# Changes to a minibinder against an Aeromonas DUF924 family protein

The target was a DUF924 family protein from Aeromonas.

Target sequence: MQPWQPLLDFWFGDDSGDAPRAARQAPLWWGKSRETDALLAHRFGELAQAAAEGELAHWAEVPVGRLALILPLEHAESREQQARSVALFEALAAELADGPARETFEGFADFARRHQVIIQRFGRFPHRNTILGRTSTPEEAEFLQQPGSGF

Starting binder: SDSDLIFLLLLILIQIHYQSRIFRRYLKASDDPEEYEEVIKESDKIFKKIVENLIKILEAEENGEDDEERDEFIDEFFEYVQELQRIFEEYQ

Modelled complex:
């Protein structure tokens, strides 16, 4: 079993239920609740912390493992791990032939660079301050009034 | 291999879902959320089409269906992903 399989099983479900996969997973995929948002933030935040601590480094040994690392690294409140996220998206885009897949991952690399800019500026993601019990600085509070501050 | 392609598409979906949830949160927090409600509904519809096409690709792989039908679903998958990325860029 590949180490990223539990993340894919979480997102896409397995064959254990009687209902079609789309019906079983619909609350996760299309849910609009604060509970769903918190679950996703928590699940990806744990992976980002694990990747930052080097626990998922072996995922990067294969192309598919590199893809699975990208999302946890985007959540990391670490300048080093943000640089790794940007580098992985850029490398993946460069490995793909010209076409829709490369264009898609070039867009993902741009999104990752926007995460990096925020960490370079504040050292953390200000939009997480409330859920993490952190007091925003005046600069962060002003930033949070801007479009795109929560990504 | 076909297995590598399927995993690539799965990870694209995960990333686009992450961006879609951030996009919805951002627009709902705006000063005029009613102005953006139609855009949110459109982005949700496009995301559902992305998921539907990925499911069809997975089913075609499991059933051994011919490559032409699978490739059509792959083309549609990328068309919808790129449309959603364009919407995200427009409203950031």
């Amino acid at each position: 079993m590949q180490p990223w399989q539990p993340l894919l099983d979480f997102w896409f479900g397995d064959d254990s239920g009687d209902a079609p996969r789309a019906a079983r997973q619909a609350p996760l995929w299309w849910g609009k609740s604060r509970e769903t948002d918190a679950l996703l933030a928590h699940r990806f935040g744990e992976l980002a912390q694990a990747a930052a601590e080097g626990e998922l480094a072996h995922w990067a040994e294969v192309p598919v493992g590199r893809l699975a690392l990208i999302l946890p690294l985007e959540h990391a409140e670490s300048r080093e791990q943000q640089a790794r996220s940007v580098a992985l998206f850029e490398a993946l885009a460069a490995e793909l032939a010209d076409g829709p897949a490369r264009e898609t991952f070039e867009g993902f690399a741009d999104f990752a660079r926007r995460h990096q800019v925020i960490i370079q500026r504040f050292g953390r993601f200000p939009h997480r301050n409330t859920i993490l019990g952190r007091t925003s600085t005046p600069e962060e509070a002003e930033f949070l009034q801007q479009p795109g501050s929560g990504f | 291999s076909d297995s590598d392609l399927i995993f690539l598409l799965l990870l694209i979906l995960i990333q686009i879902h992450y961006q879609s949830r951030i996009f919805r949160r951002y627009l709902k927090a705006s000063d005029d959320p009613e102005e953006y409600e139609e855009v949110i509904k459109e982005s949700d519809k496009i995301f559902k089409k992305i998921v539907e096409n990925l499911i069809k690709i997975l089913e075609a792989e499991e059933n051994g269906e011919d490559d032409e039908e699978r490739d059509e679903f792959i083309d549609e998958f990328f068309e919808y992903v790129q449309e959603l990325q364009r919407i995200f860029e427009e409203y950031q």

All structures and outcomes here were predicted rather than measured, and real binding may differ.

## Binder helix 1 and the target's aromatic surface

The first mutant, His17Gln/Phe47Met, ranked about level with the starting design, which was retained. Binder His17 had packed against target Trp11 and Trp29 and hydrogen-bonded to the Trp29 backbone, while binder Phe47 lay against target Trp29 and Trp30. The mutant could not be placed reliably, so whether these contacts survived was unclear.

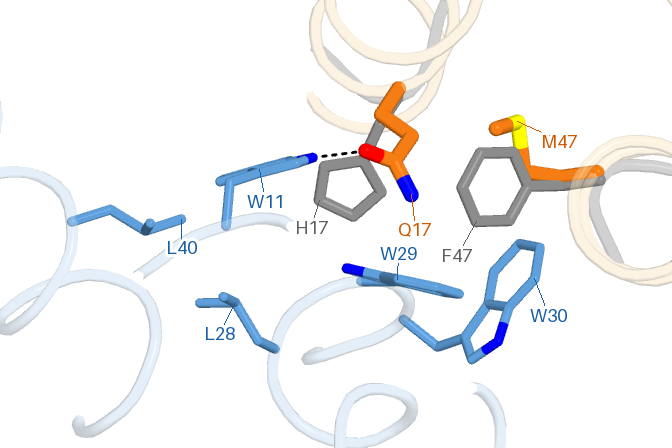
His17Gln/Phe47Met near target Trp11, Trp29 and Trp30, with old side chains gray, new ones orange and target residues blue. Throughout, dashed lines are the polar contacts of just the one model drawn; a bond that most other predictions lack is treated as absent in the text.

Predicted affinity decreased with Ile12Val/Gln15Lys/Gln92Ile. Binder Ile12 had touched target Thr104, Phe105 and Phe108, and binder Gln15 and Gln92 had hydrogen-bonded to target Glu74 and Arg114, respectively. Lysine might pair with glutamate, whereas an isoleucine side chain cannot hydrogen-bond, but the mutant's position was too uncertain to assign a cause.

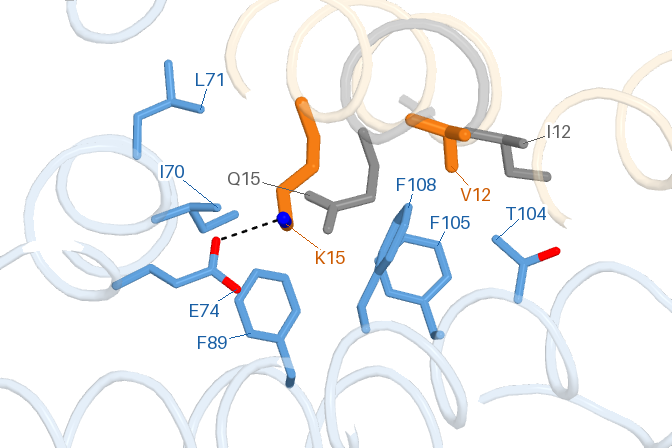
Gln15Lys and Ile12Val with target Glu74, Phe105 and Phe108.

Phe7Leu/Leu8Pro/Phe78Tyr also ranked lower than the start, with no dependable binding mode. Binder Phe7 had rested on target Val64, binder Leu8 on target Leu67 and Phe105, and binder Phe78 on target Pro100 and Ala101. Proline lacks the amide hydrogen a helix needs and may have distorted helix 1, though it was not tested alone.

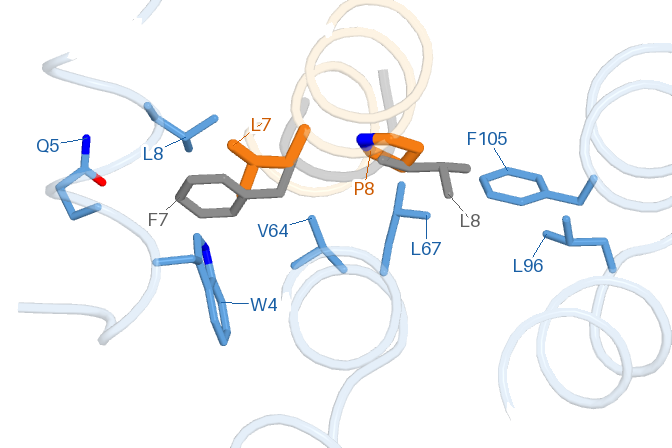
Phe7Leu and Leu8Pro with target Val64, Leu67 and Phe105.

## The patch around target Thr104, Phe105 and Phe108

With Ile12Ser/Gln19Met/Phe78Trp the modelled interface improved, making this the best design so far. Binder Ser12 kept target Phe105 and Phe108 but gave up Thr104. Binder Trp78 stayed on target Pro100 and Ala101 and extended to Thr104 and Phe105, perhaps using room the isoleucine had vacated. Binder Met19 met target Phe108 and Phe111 as glutamine had, but with a less polar side chain. Any of these changes could have helped.

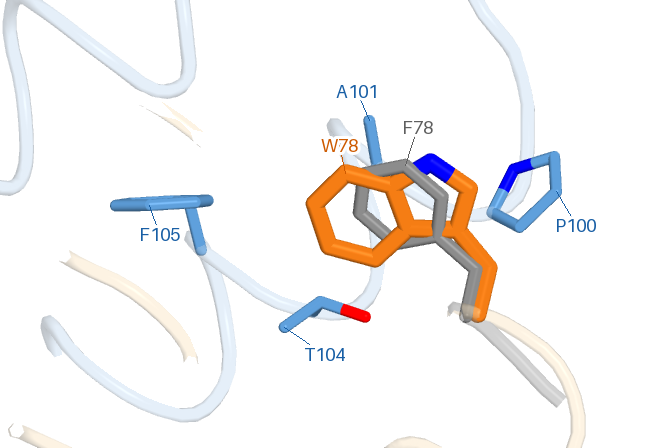
Phe78Trp with target Pro100, Ala101, Thr104 and Phe105.

On that background, Ser12Glu/Met19Leu was predicted to be severely damaging, and the binder's placement became uncertain. Glutamate would bring a charge against target Phe105 and Phe108, probably a costly burial. Branched leucine might also fit target Phe108 and Phe111 less well than flexible methionine.

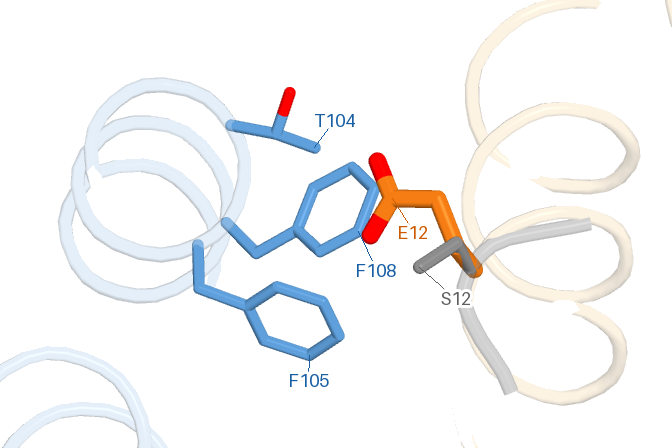
Ser12Glu, laid onto the earlier design's pose, with target Thr104, Phe105 and Phe108.

Val81Lys/Gln85Tyr ranked far lower and gave no trustworthy complex. Binder Val81 had only grazed target Thr104 and Phe108, while binder Gln85 hydrogen-bonded to the Thr104 backbone. A long, charged residue beside this largely nonpolar patch, or loss of the amide, could have been responsible.

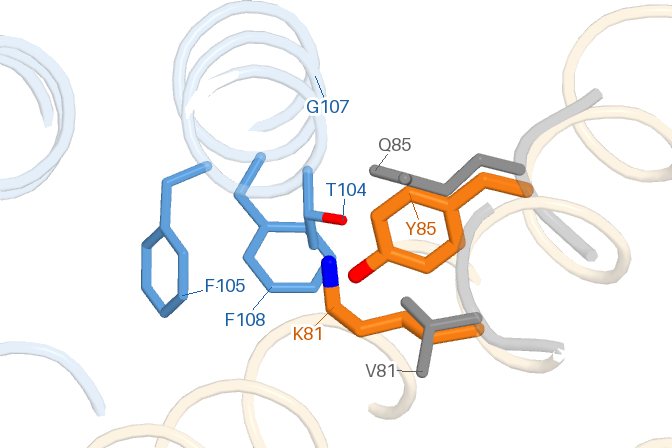
Val81Lys/Gln85Tyr, laid onto the earlier design's pose, with target Thr104, Gly107 and Phe108.

Gln15Trp/Trp78Met sharply decreased predicted affinity, leaving the new contacts unresolved. Binder Gln15 had hydrogen-bonded to target Glu74 beside Phe89 and Phe108, where an indole may be too bulky. Methionine at binder position 78 also removed the broad ring that had spanned target Pro100, Ala101, Thr104 and Phe105.

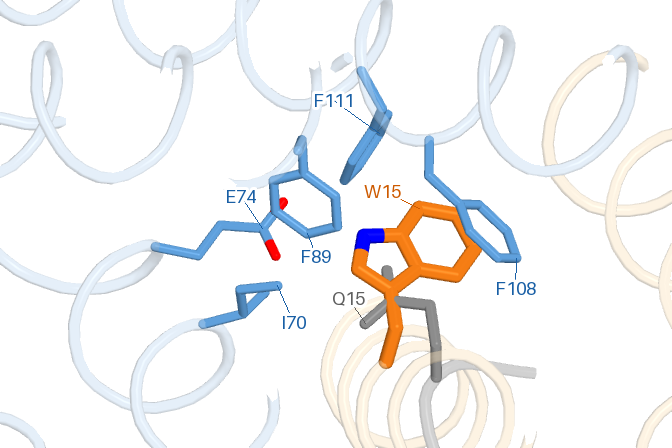
Gln15Trp with target Glu74, Phe89 and Phe108.

## Along helix 1, past target Trp29 to the C-terminal loop

His17Asn/Tyr26Leu was predicted to be tolerated, ranking about the same, and was not kept. Binder Asn17 preserved the hydrogen bond to the target Trp29 backbone and the packing on Trp11, but no longer packed against Trp29. Binder Leu26 touched target Gly150 in place of Pro147 and Gly148, and binder Ile14 picked up target Phe44.

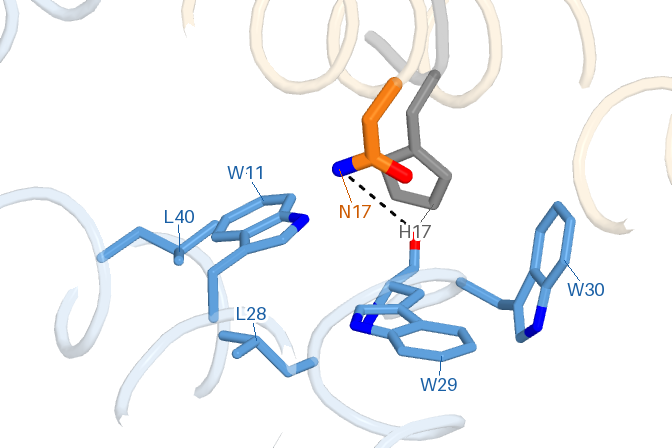
His17Asn with target Trp11, Trp29 and Trp30.

The modelled interface deteriorated badly with Phe7Leu/Leu11Tyr/Gln15His, and no reliable arrangement emerged. Binder Phe7 had covered target Leu8, Val64 and Leu67, and binder Leu11 had nestled among target Ile70, Leu71 and Phe105. Tyrosine may have been too large and polar there, and histidine may have missed the hydrogen bond to target Glu74.

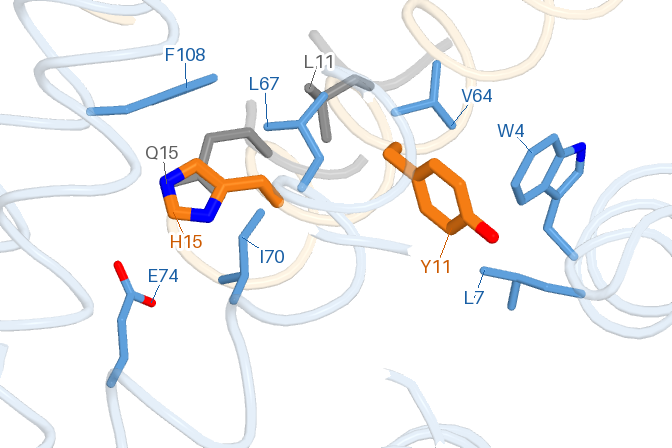
Leu11Tyr and Gln15His with target Leu67, Ile70, Glu74 and Phe108.

His17Gln/Ile22Val greatly increased predicted affinity and became the best design so far. Local contacts did not explain the gain: binder Gln17 kept histidine's interactions with target Trp11 and Trp29, and binder Val22 still met target Phe111 and Phe151. Farther away, binder Asp4 gained a salt bridge to target Arg66, and binder Ile6 and Phe7 reached target Pro63 and Ile70. Binder Phe7, Leu8 and Tyr18 lost target Val64, Leu96 and Glu74, respectively, so helix 1 may have reseated. His17Gln had brought no gain alongside Phe47Met, but that different background prevented crediting Ile22Val alone.

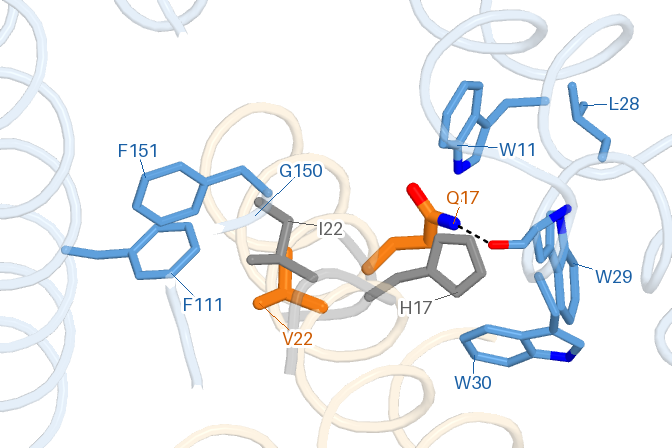
His17Gln/Ile22Val with target Trp11, Trp29, Phe111 and Phe151.

## The helix 3 flank and the helix 1 core

Glu62Ile/Gln85Trp left the ranking essentially unchanged and was set aside. Binder position 62 made no consistent target contact in either form. Binder Trp85 lay on target Gly107, giving up glutamine's hydrogen bonds to Thr104. New contacts elsewhere, including binder Ile16 against target Phe108, may have compensated.

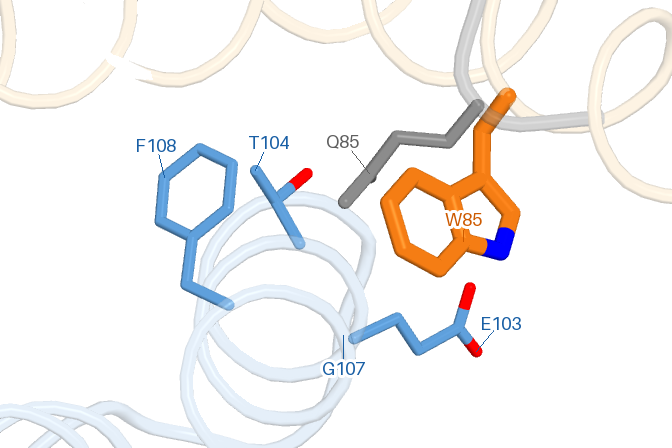
Gln85Trp with target Glu103, Thr104, Gly107 and Phe108.

Leu11Ala/Leu13Val/Arg25Ile was predicted to be strongly damaging. Binder Ala11 retained target Phe105 but lost Leu67 and Phe89, probably leaving a cavity. Binder Val13 still touched target Phe12, while binder Ile25 traded arginine's hydrogen bond to the target Phe151 backbone for packing against Lys32. The recently gained contacts with target Pro63 and Ile70 also disappeared.

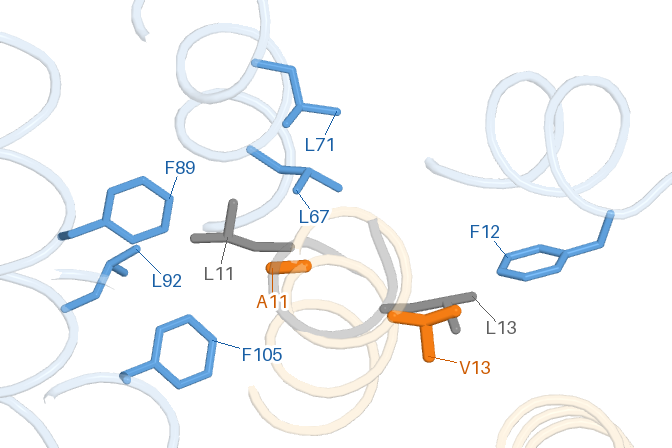
Leu11Ala and Leu13Val with target Phe12, Leu67, Phe89 and Phe105.

Gln17Leu/Met19Val/Phe47Thr likewise ranked far lower. Binder Leu17 packed against target Trp11 and Trp29 but could not make the backbone hydrogen bond. The smaller binder Val19 and Thr47 lost target Phe108 and Trp29, respectively. Each change removed an interaction, so the cost may have been shared.

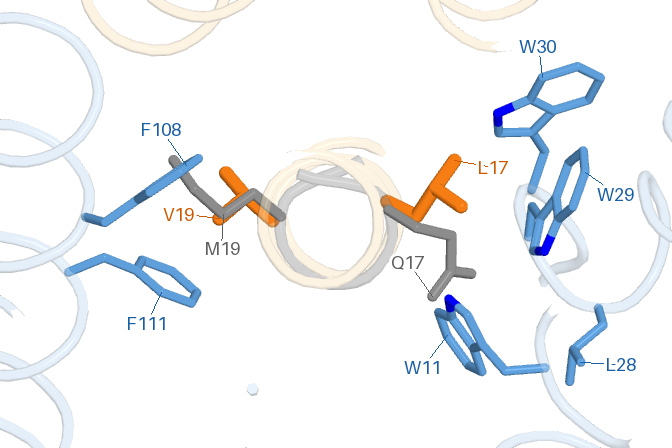
Gln17Leu and Met19Val with target Trp11, Trp29, Phe108 and Phe111.

Ser12Ala/Gln82Ala was predicted to be advantageous and was carried forward. Binder Ser12 by then touched only target Phe108; alanine reached Phe105 too, and plausibly suited those rings better without a hydroxyl. Binder Ala82 stayed on target Pro100 but lost the hydrogen bond to Glu103, which instead formed a salt bridge with binder Arg86. Binder Gln85 lost its hydrogen bond to the target Thr104 side chain.

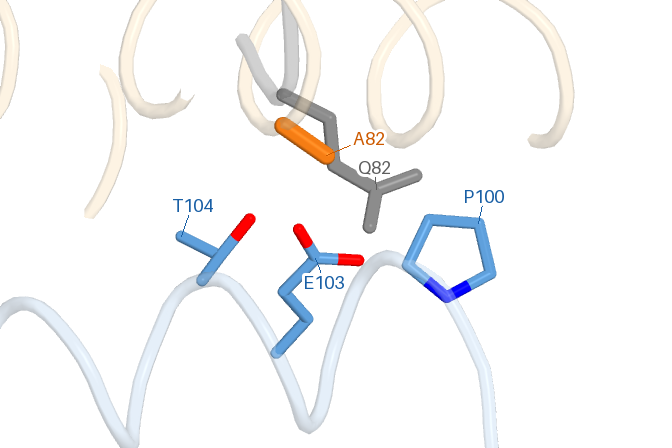
Gln82Ala with target Pro100, Glu103 and Thr104.

Predicted affinity decreased steeply with Gln17Gly/Val51Met/Ala82Lys. Binder Lys82 formed a salt bridge with target Glu103, and binder Met51 kept target Trp29. Binder Gly17, however, scarcely reached target Trp11 or Trp29 and lost the backbone hydrogen bond. Glycine may also have loosened helix 1, whose N-terminal end shed contacts with target Pro63, Arg66 and Ile70.

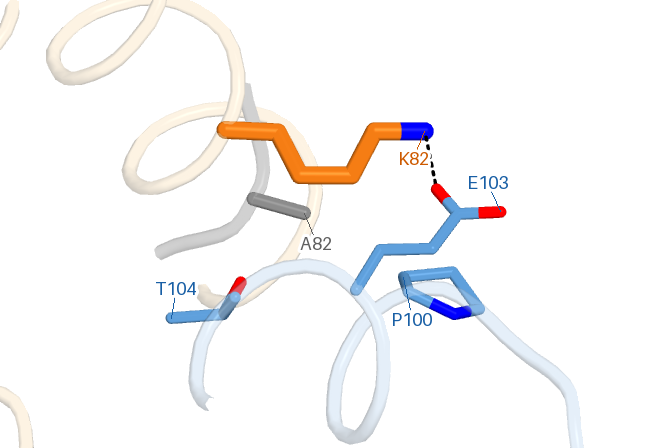
Ala82Lys with target Pro100, Glu103 and Thr104.

## Helix 1 against target Phe105, Phe108 and His115

Leu8Met/Ile16Phe ranked far below the best design so far. Binder Leu8 had packed against target Leu92 and Phe105, and binder Ile16 against target Phe108. Longer or bulkier side chains may have crowded this face, but the predicted complex was too uncertain to tell.

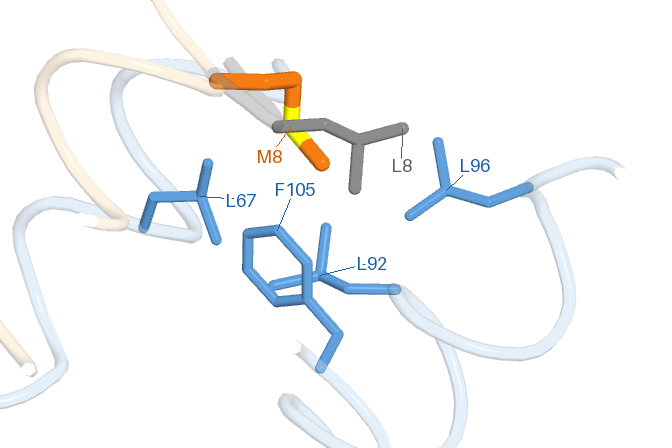
Leu8Met with target Leu67, Leu92, Leu96 and Phe105.

With Ile16Phe/Tyr18His, the modelled interface deteriorated greatly. Binder Phe16 still met target Phe108. Binder His18 kept target His75, Phe111 and Phe151 and the hydrogen bond to His115, but no longer packed against His115. Binder Leu11, Trp78 and Gln85 lost interactions with target Leu71, Pro100 and the Thr104 backbone, respectively. Ile16Phe, shared with the preceding mutant, was a suspect but was never isolated.

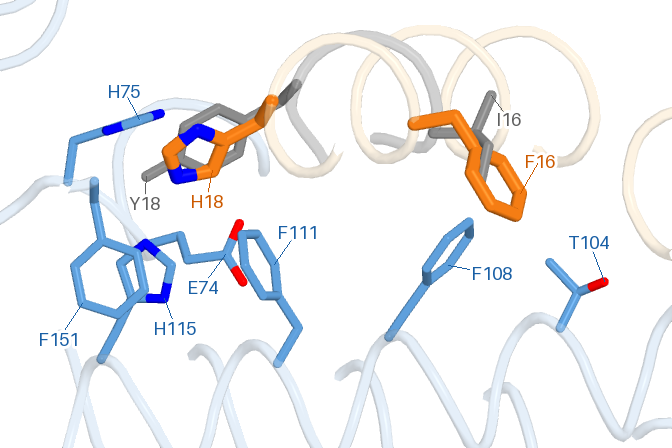
Ile16Phe/Tyr18His with target His75, Phe108, Phe111 and His115.

Leu11Tyr/Ala12His/Ala82Lys was predicted to be highly damaging, with no credible placement of the binder. Binder Leu11 had sat among target Leu67, Leu71, Phe89 and Phe105, and binder Ala12 against target Phe105 and Phe108, so larger polar rings probably overfilled these sites. The contribution of lysine, replacing an alanine on target Pro100, could not be separated.

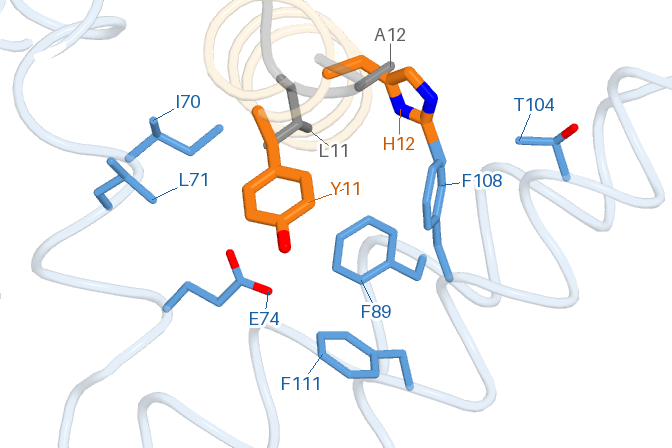
Leu11Tyr and Ala12His with target Leu71, Phe89 and Phe108.

## The whole interface

The best design overall carried Ile12Ala/His17Gln/Gln19Met/Ile22Val/Phe78Trp/Gln82Ala. It ranked far higher than the start, and its interface was confidently predicted.

Final binder: SDSDLIFLLLLALIQIQYMSRVFRRYLKASDDPEEYEEVIKESDKIFKKIVENLIKILEAEENGEDDEERDEFIDEFWEYVAELQRIFEEYQ

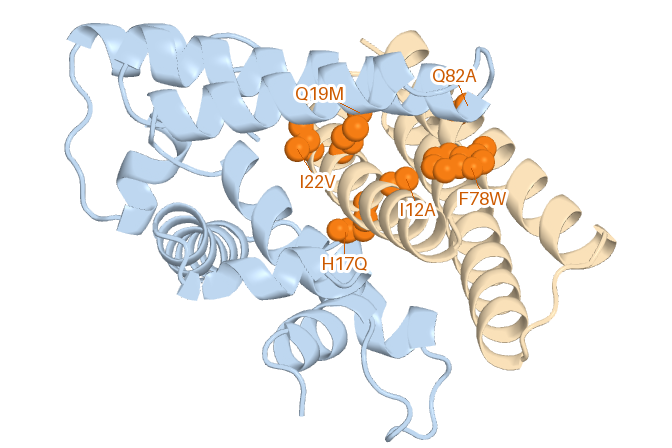
The final complex, with the target pale blue, the binder pale orange and side chains that differ from the start as orange spheres.

The predictions favored a largely hydrophobic helix 1 laid along the target's aromatic surface, although every preference was inferred from combined changes. On the binder, that meant Phe7, Leu8 and Leu11 filling the region around target Leu67 and Phe105, a small residue at 12, flexible methionine at 19 and compact valine at 22. Hydrogen bonds came from binder Gln15 to target Glu74, binder Gln17 to the target Trp29 backbone, and binder Tyr18 to target His115.

Support came from binder Phe47 on target Trp29 and Trp30, and from a broad Trp78 and small Ala82 on target Pro100. Salt bridges to target Asp37, Arg66 and Glu103 lined the edges.

The predictions disfavored mutants that put proline or glycine into helix 1, charge or bulk at binder positions 12 and 15, phenylalanine at 16, or a much larger or smaller residue at 11, as well as those that removed the hydrogen-bonding side chain at 17.